# Editing a minibinder against a bacterial HepT-like protein

A phenylalanine stood out from a helix of our target, a bacterial HepT-like domain-containing protein. Several side chains of an 88-residue minibinder gathered around its ring, with charged and polar contacts nearby. Every binding verdict here came from a predicted interface, so structures and outcomes were computed, not measured.

The target sequence: MDKLGQATLKAEVAADCEVLANAVAVARERLGQGSAPQLEACAFHLVRAYNAIEQMGLRIAKAFENHIDDERGWHTELIHRLCLAITGVRPRFFPRELTPDLMELRGFRHLIVHAYDVNLRKDRTVGVLEAAERIANRLPTLIETFFAQLSTEQRGGG

The starting binder: MSRRERRRRRRRLRRRFERLQERFSDDQEGFYRMIDDFFDKHGGSGLYVALAQFLFPPDDDSEIIPSEEQLDFYEDFLDFAEEYLDSQ

Structure prediction before any mutation:
Amino acid sequence: MDKLGQATLKAEVAADCEVLANAVAVARERLGQGSAPQLEACAFHLVRAYNAIEQMGLRIAKAFENHIDDERGWHTELIHRLCLAITGVRPRFFPRELTPDLMELRGFRHLIVHAYDVNLRKDRTVGVLEAAERIANRLPTLIETFFAQLSTEQRGGG
Amino acid sequence: MSRRERRRRRRRLRRRFERLQERFSDDQEGFYRMIDDFFDKHGGSGLYVALAQFLFPPDDDSEIIPSEEQLDFYEDFLDFAEEYLDSQ
């Protein structure tokens, strides 16, 4: 990938990061208001947050891993792939310590969008929100680390 | 309303939503602010979780077909969004 492609990818990933951060902030605000309609609003913004993570992950995967979105089940493997370094292709994007948080948010999104009859529990929604907040807090540093590692690995030093 | 009729209605509402998205262009903050205003006016009942299903459809195409009540709610959302844009 040339320098223009890396700069474009980084800008797109940063925009997805802002979407995630905004979604998480609104989810926290809505949860703090404490009513049942506000819990539903919180859950909505958590789904929005996961979609931002998934979009970001897809951009990275497509930049290095051709045709990933052409296959059924790509959503199942996407997050796990981003937790792996692919030797000679790309460094790891998500550190392994975030895997539980990523899987919790993914599971929540899956529950919400696949099952109409969900009874939202506040304690579970708080846990998902906390996971999303941990991801959002780490993500700006993860983006910088990833692109710095790409520059180093491409012999031009970036 | 039959499952087939609800599926067709979902497609019509989806196309209407896509046209509305064009009117928001690249104003993502404005779009989600409008959604939050809609929540404030139409709170309760669990139907807001169903809005997530409409806006962020399943990627595996499991075809969870909305109920008639959910479809009415999606239409109310689209009516609200159009009125919001017309008032700008």

A script chose the edits, always applying them to the best design so far.

## Trial 1: Leu51Glu/Asp60Lys

We began with two binder residues at the margins. Leu51, in helix 3, grazed the target's phenylalanine, Phe44, while Asp60, in a loop, brushed target His114.

Predicted binding was reduced, and the pair was dropped. Glu51 lay against Phe44, and Lys60 just reached target Asp70. A carboxylate beside a nonpolar ring may have been costly, although the two edits were not separated.

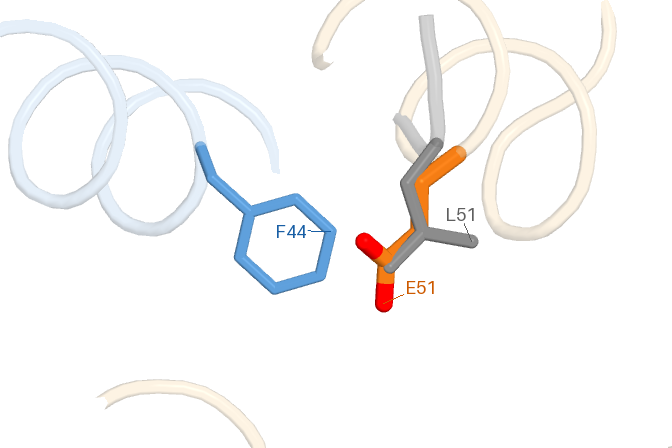
Leu51Glu beside target Phe44, with the old side chain gray, the new one orange and the target's residues blue. These views use one predicted model apiece and draw its polar contacts as dashes; the description keeps to bonds found in a majority of the models.

## Trial 2: Phe39Trp/Gln53Thr

In binder helix 2, Phe39 rested on target Phe44. In helix 3, Gln53 hydrogen-bonded to the backbone of target Ile112 and leaned on Val113.

Predicted binding was essentially unchanged, so the starting design stayed. Trp39 met target Pro37 and Glu40 instead, and the shorter Thr53 lost the hydrogen bond. Elsewhere, binder Glu29 and Pro57 gained hydrogen bonds to target Asn22 and Arg109, respectively. Gains and losses perhaps cancelled.

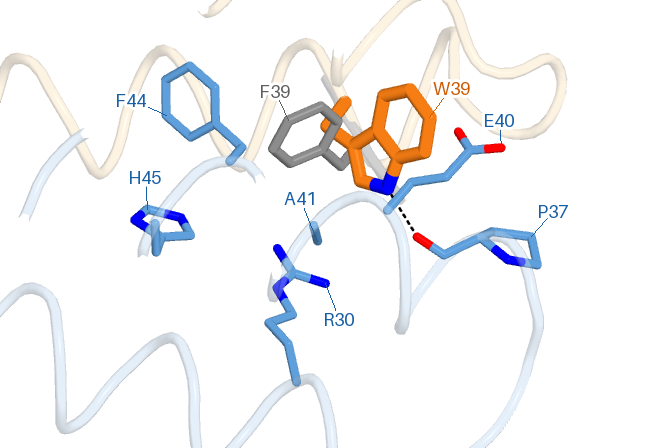
Phe39Trp among target Arg30, Pro37, Glu40, Ala41, Phe44 and His45.

## Trial 3: Leu51Arg/Glu69Pro

Binder Leu51 had only its glancing contact with target Phe44, and Glu69, in helix 4, had no lasting partner on the target.

This variant underperformed badly in silico and was discarded. The model could not place it reliably, leaving no contacts to interpret. Proline may have disrupted helix 4, or arginine may have suited the ring's surroundings poorly.

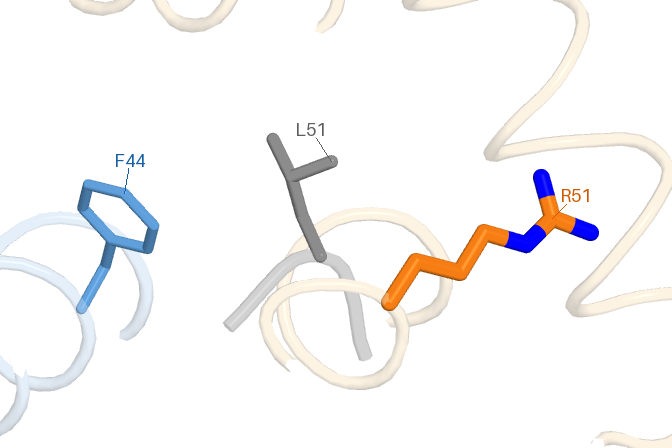
Leu51Arg near target Phe44, with the variant laid onto the earlier design's pose.

## Trial 4: Leu51Phe/Ala52Gly

These binder neighbors both faced target Phe44, Leu51 skimming it and Ala52 pressing a methyl group against it.

By the model, the result was less likely to bind, and it was set aside. Neither new residue held a steady contact, and binder Asp36 lost its salt bridge to target Arg30. Glycine removed the methyl and tends to loosen helices, a plausible cause, but the added ring could have shared the blame.

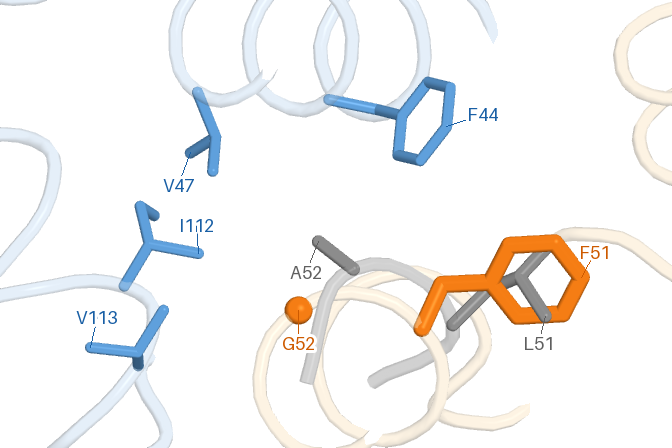
Leu51Phe/Ala52Gly with target Phe44, Val47, Ile112 and Val113.

## Trial 5: Asp36Met/Gly44Val

Asp36, in binder helix 2, made a salt bridge and a backbone hydrogen bond with target Arg30, plus a hydrogen bond to His45. The binder's Gly44, in a loop, lightly touched target Pro37 and Glu40.

Predicted binding was sharply reduced, and neither edit was kept. No trustworthy arrangement of the complex emerged. Methionine could not offer aspartate's polar interactions, and valine may have strained a loop that relied on glycine's flexibility.

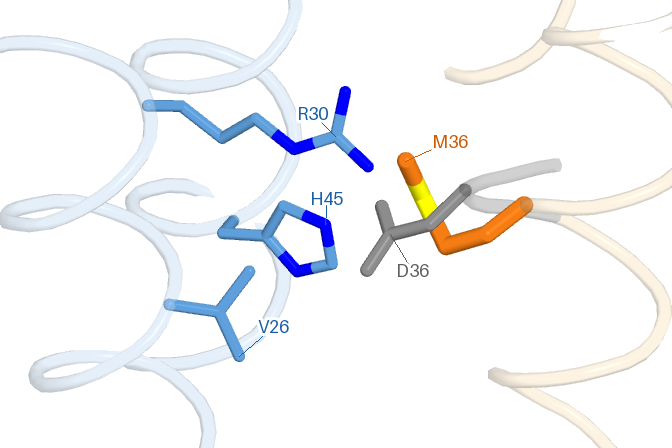
Asp36Met with target Val26, Arg30 and His45.

## Trial 6: Leu51Glu/Gln70Leu

Glutamate again replaced binder Leu51 at the edge of target Phe44, this time alongside an edit to Gln70, which brushed target Tyr116 from helix 4.

The model judged this pair far less likely to bind, so the starting design remained. The binder's placement was uncertain. Leu51Glu had now appeared in two setbacks, which cast suspicion on it, though their different sizes suggested that the accompanying edits mattered too.

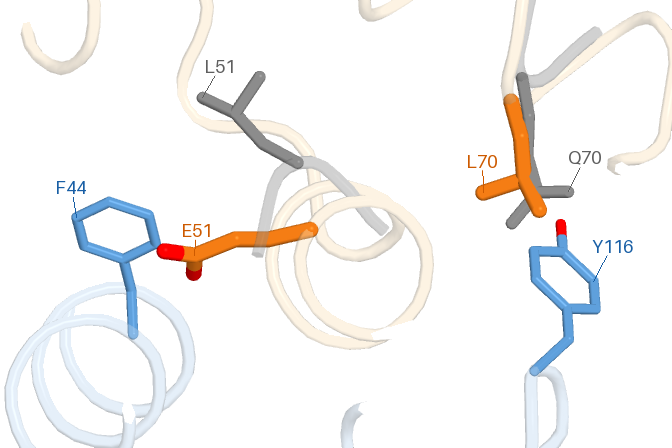
Leu51Glu/Gln70Leu near target Phe44 and Tyr116, with the variant laid onto the earlier design's pose.

## Trial 7: Val49Ile

Val49, in binder helix 3, sat against target Ile112. The edit lengthened it by one carbon.

The variant outperformed the starting design in silico and became the best design so far. Ile49 kept Ile112 and also reached target Glu40, probably filling the space more completely. Elsewhere, binder Glu29 gained contact with target Asn22 and a salt bridge to Arg48, and binder Tyr48 hydrogen-bonded to target Arg30. In exchange, binder Asp36 lost its salt bridge and Phe39 left the target's ring.

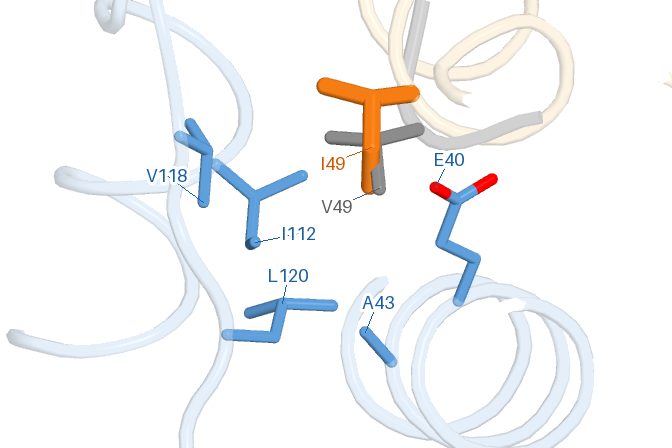
Val49Ile among target Glu40, Ala43, Ile112, Val118 and Leu120.

## Trial 8: Glu29Tyr

With Ile49 in place, Glu29 of binder helix 2 lay against target Asn22 and paired its charge with Arg48.

Tyrosine there reduced predicted binding, so glutamate stayed. Tyr29 still touched Asn22 and hydrogen-bonded to the backbone of target Glu18, but the salt bridge was gone. The cost may have come from fitting a bulky ring into this polar spot as well as from losing the charge.

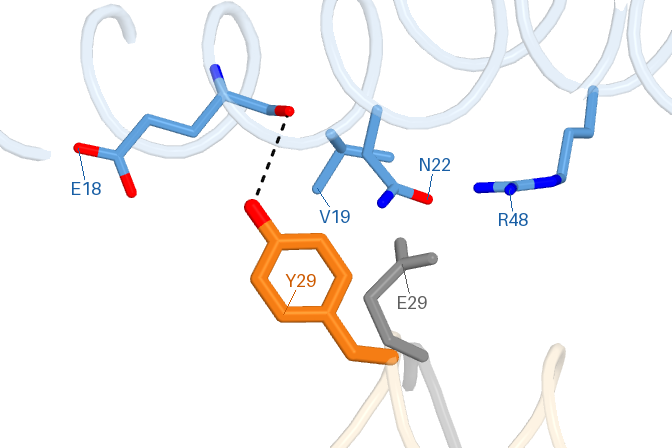
Glu29Tyr with target Glu18, Val19, Asn22 and Arg48.

## Trial 9: Ile35Tyr/Asp40Thr

Both edits fell in binder helix 2, where Ile35 touched target Phe44 and Asp40 formed a salt bridge with target Arg30.

In silico, the pair underperformed by a wide margin and was rejected. Tyr35 still met Phe44, but Thr40 only grazed target Arg30 and Gln38. Binder Asp36 regained its salt bridge, while Glu29 lost its own and Tyr48 lost its hydrogen bond. The missing charge, crowding by tyrosine, or both could have been responsible.

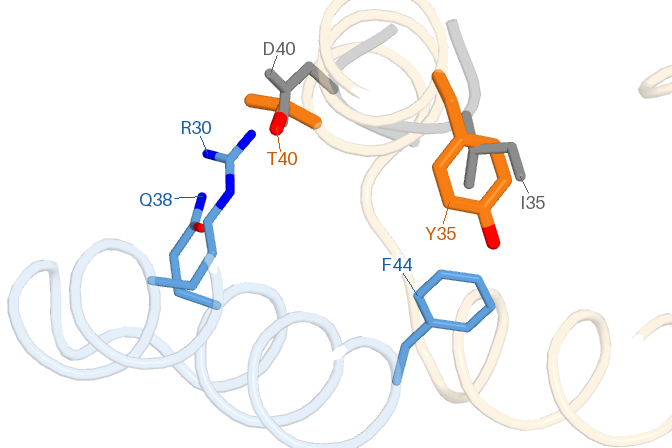
Ile35Tyr/Asp40Thr with target Arg30, Gln38 and Phe44.

## Trial 10: Gln28Met/Tyr32Glu

Earlier in the same binder helix, Gln28 just reached target Val19, and Tyr32 lay across target Phe44 and Arg48.

This design was much less likely to bind, by the model, and went no further. Met28 settled against Val19. Glu32 touched target Asn22 and formed a salt bridge with Arg48, but it left Phe44, and binder Glu29 lost its contacts with Asn22 and Arg48. The design seemingly gave up aromatic packing merely to exchange one salt bridge for another.

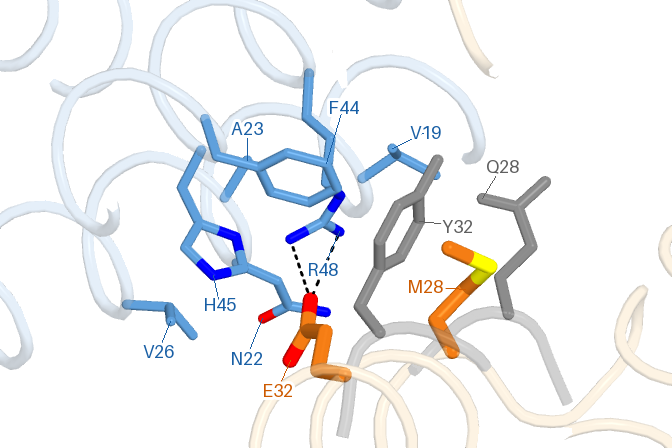
Gln28Met/Tyr32Glu amid target residues including Val19, Asn22, Phe44 and Arg48.

## Trial 11: Asp60Val

Here the binder's loop residue Asp60, in faint contact with target His114, was edited alone.

Predicted binding stayed about level, and the edit was not adopted. Val60 found no steady partner. This position apparently contributed little, which hinted that Leu51Glu caused the setback in trial 1, although lysine at position 60 was never tested alone.

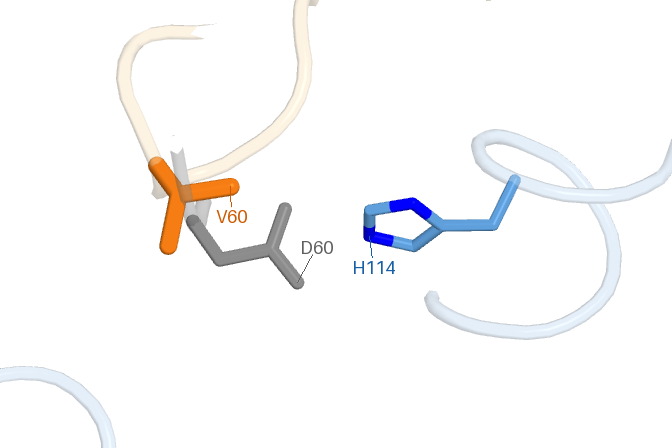
Asp60Val beside target His114.

## Trial 12: Tyr48Trp/Leu55Val

Tyr48, in binder helix 3, hydrogen-bonded to target Arg30 and covered Glu40, Ala41 and Phe44. Two turns along, binder Leu55 also rested on Phe44.

Predicted binding was improved, and both edits joined Ile49 in the best design so far. Trp48 covered the same patch without the hydrogen bond, Val55 made no lasting contact, and binder Asp36 recovered its salt bridge to Arg30. The broader indole may have fitted this surface better, or the smaller valine may have let the helix settle.

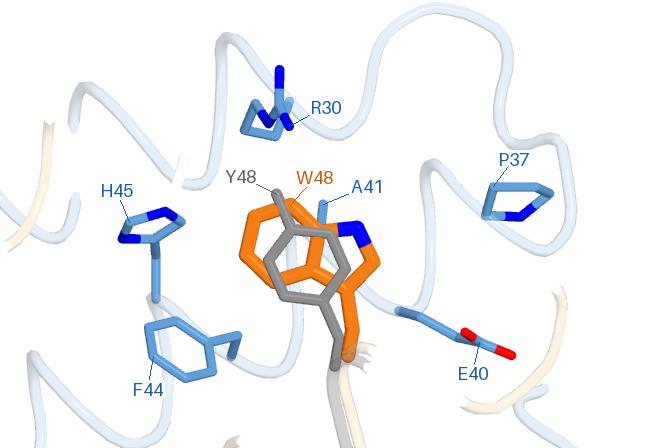
Tyr48Trp among target Arg30, Pro37, Glu40, Ala41, Phe44 and His45.

## Trial 13: Phe56Ala

From the loop after helix 3, binder Phe56 nestled among target Phe44, Val47, Arg48 and Asn51. Alanine cut it back to a methyl group.

The trimmed design underperformed in silico, so phenylalanine was retained. Ala56 only skimmed target Asn51 and Arg109, and a new contact between binder Ile64 and target Tyr116 did not make up the difference. This single edit suggested that the ring supplied useful nonpolar packing.

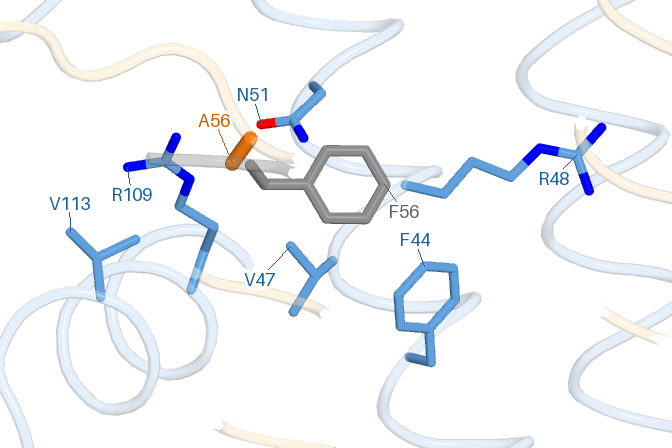
Phe56Ala with target Phe44, Val47, Arg48, Asn51, Arg109 and Val113.

## Trial 14: Phe39Leu/Gly43Pro

By now binder Phe39 merely brushed target Arg30, and Gly43, in the following loop, had no regular contact with the target.

The model rated the variant more likely to bind, and both edits were carried forward. Neither new residue steadily touched the target, and binder Leu51 lost its packing against target Phe44, so the contacts did not explain the gain. Proline might have stiffened the loop in a helpful shape, but neither edit was tested alone.

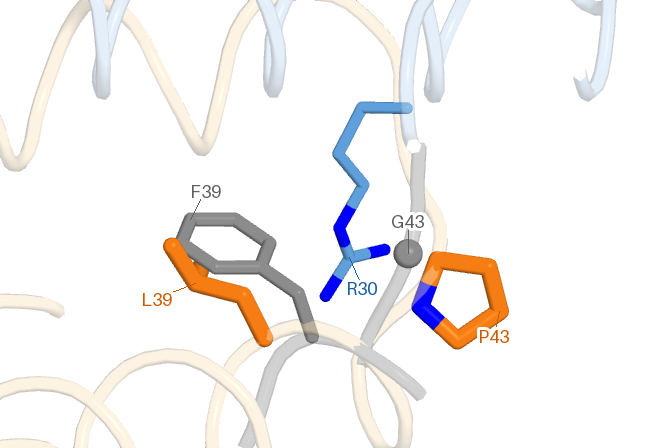
Phe39Leu/Gly43Pro with target Arg30.

## Trial 15: Ile35Val/Asp40Ser

Binder Ile35 still leaned on target Phe44, and Asp40 still paired with target Arg30. Each received a smaller side chain.

Together they reduced predicted binding and were left behind. Val35 kept contact with Phe44, whereas Ser40 had no steady partner. As in trial 9, a setback accompanied the loss of the Asp40 salt bridge. That pointed toward the charge, with the caveat that position 35 changed both times.

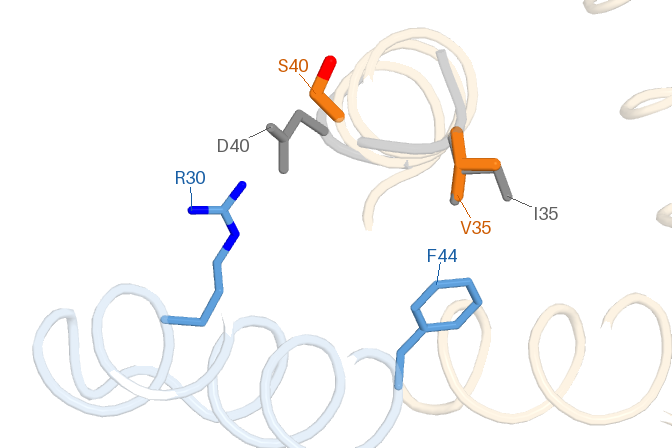
Ile35Val/Asp40Ser with target Arg30 and Phe44.

## Trial 16: Glu29Ile/Gln53Arg

Binder Glu29 touched and hydrogen-bonded to target Asn22 while forming its salt bridge with Arg48. Binder Gln53 hydrogen-bonded to the backbone of target Ile112 and Ala115 and rested on Val113.

There was little change in predicted binding, and the best design so far stood. Ile29 kept only the packing against Asn22, Arg53 reproduced glutamine's contacts, and binder Ile49 lost touch with target Val118. Either the Glu29 salt bridge was dispensable, it seemed, or arginine offset its loss.

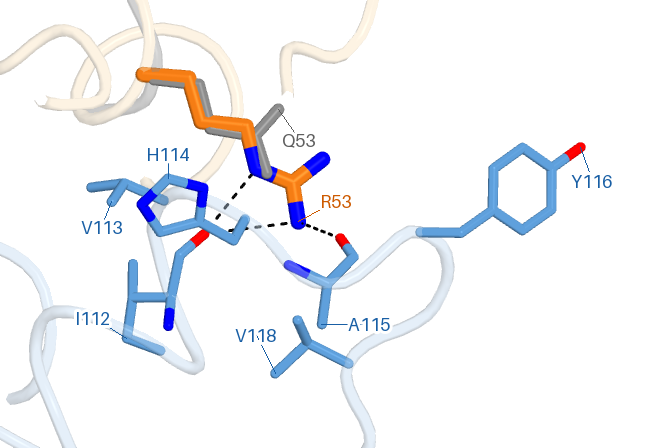
Gln53Arg with target Ile112, Val113, His114, Ala115, Tyr116 and Val118.

## The final design and what the predictions favored

The overall best came from trial 14 and carried Phe39Leu/Gly43Pro/Tyr48Trp/Val49Ile/Leu55Val. It far outperformed the starting design in silico, with a confidently predicted interface.

Its sequence: MSRRERRRRRRRLRRRFERLQERFSDDQEGFYRMIDDFLDKHPGSGLWIALAQFVFPPDDDSEIIPSEEQLDFYEDFLDFAEEYLDSQ

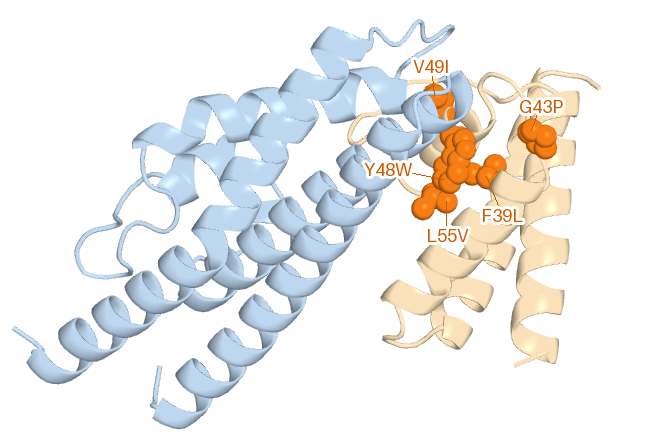
The whole final complex, with the target pale blue, the binder pale orange and side chains that differ from the start as orange spheres.

The predictions favored a nonpolar collar around target Phe44, built from aromatic rings at binder positions 32, 48 and 56, isoleucine at 35 and alanine at 52. Beside it, they favored isoleucine at 49, reaching target Glu40, Ile112 and Val118. Of these, Ile49 and Phe56 had the cleanest evidence, from single edits.

Around that center, the favored design placed acids at binder positions 36 and 40, facing target Arg30, and glutamate at 29, facing Arg48, although isoleucine there was tolerated in one pair. Long polar side chains at 53 reached the target's backbone without appearing essential.

The changes to avoid, by the model, were tyrosine at 29 and removal of the ring at 56. Paired edits also argued, less directly, against charge at 51, glycine at 52, proline in helix 4, and losing the ring at 32 or the acids at 36 and 40.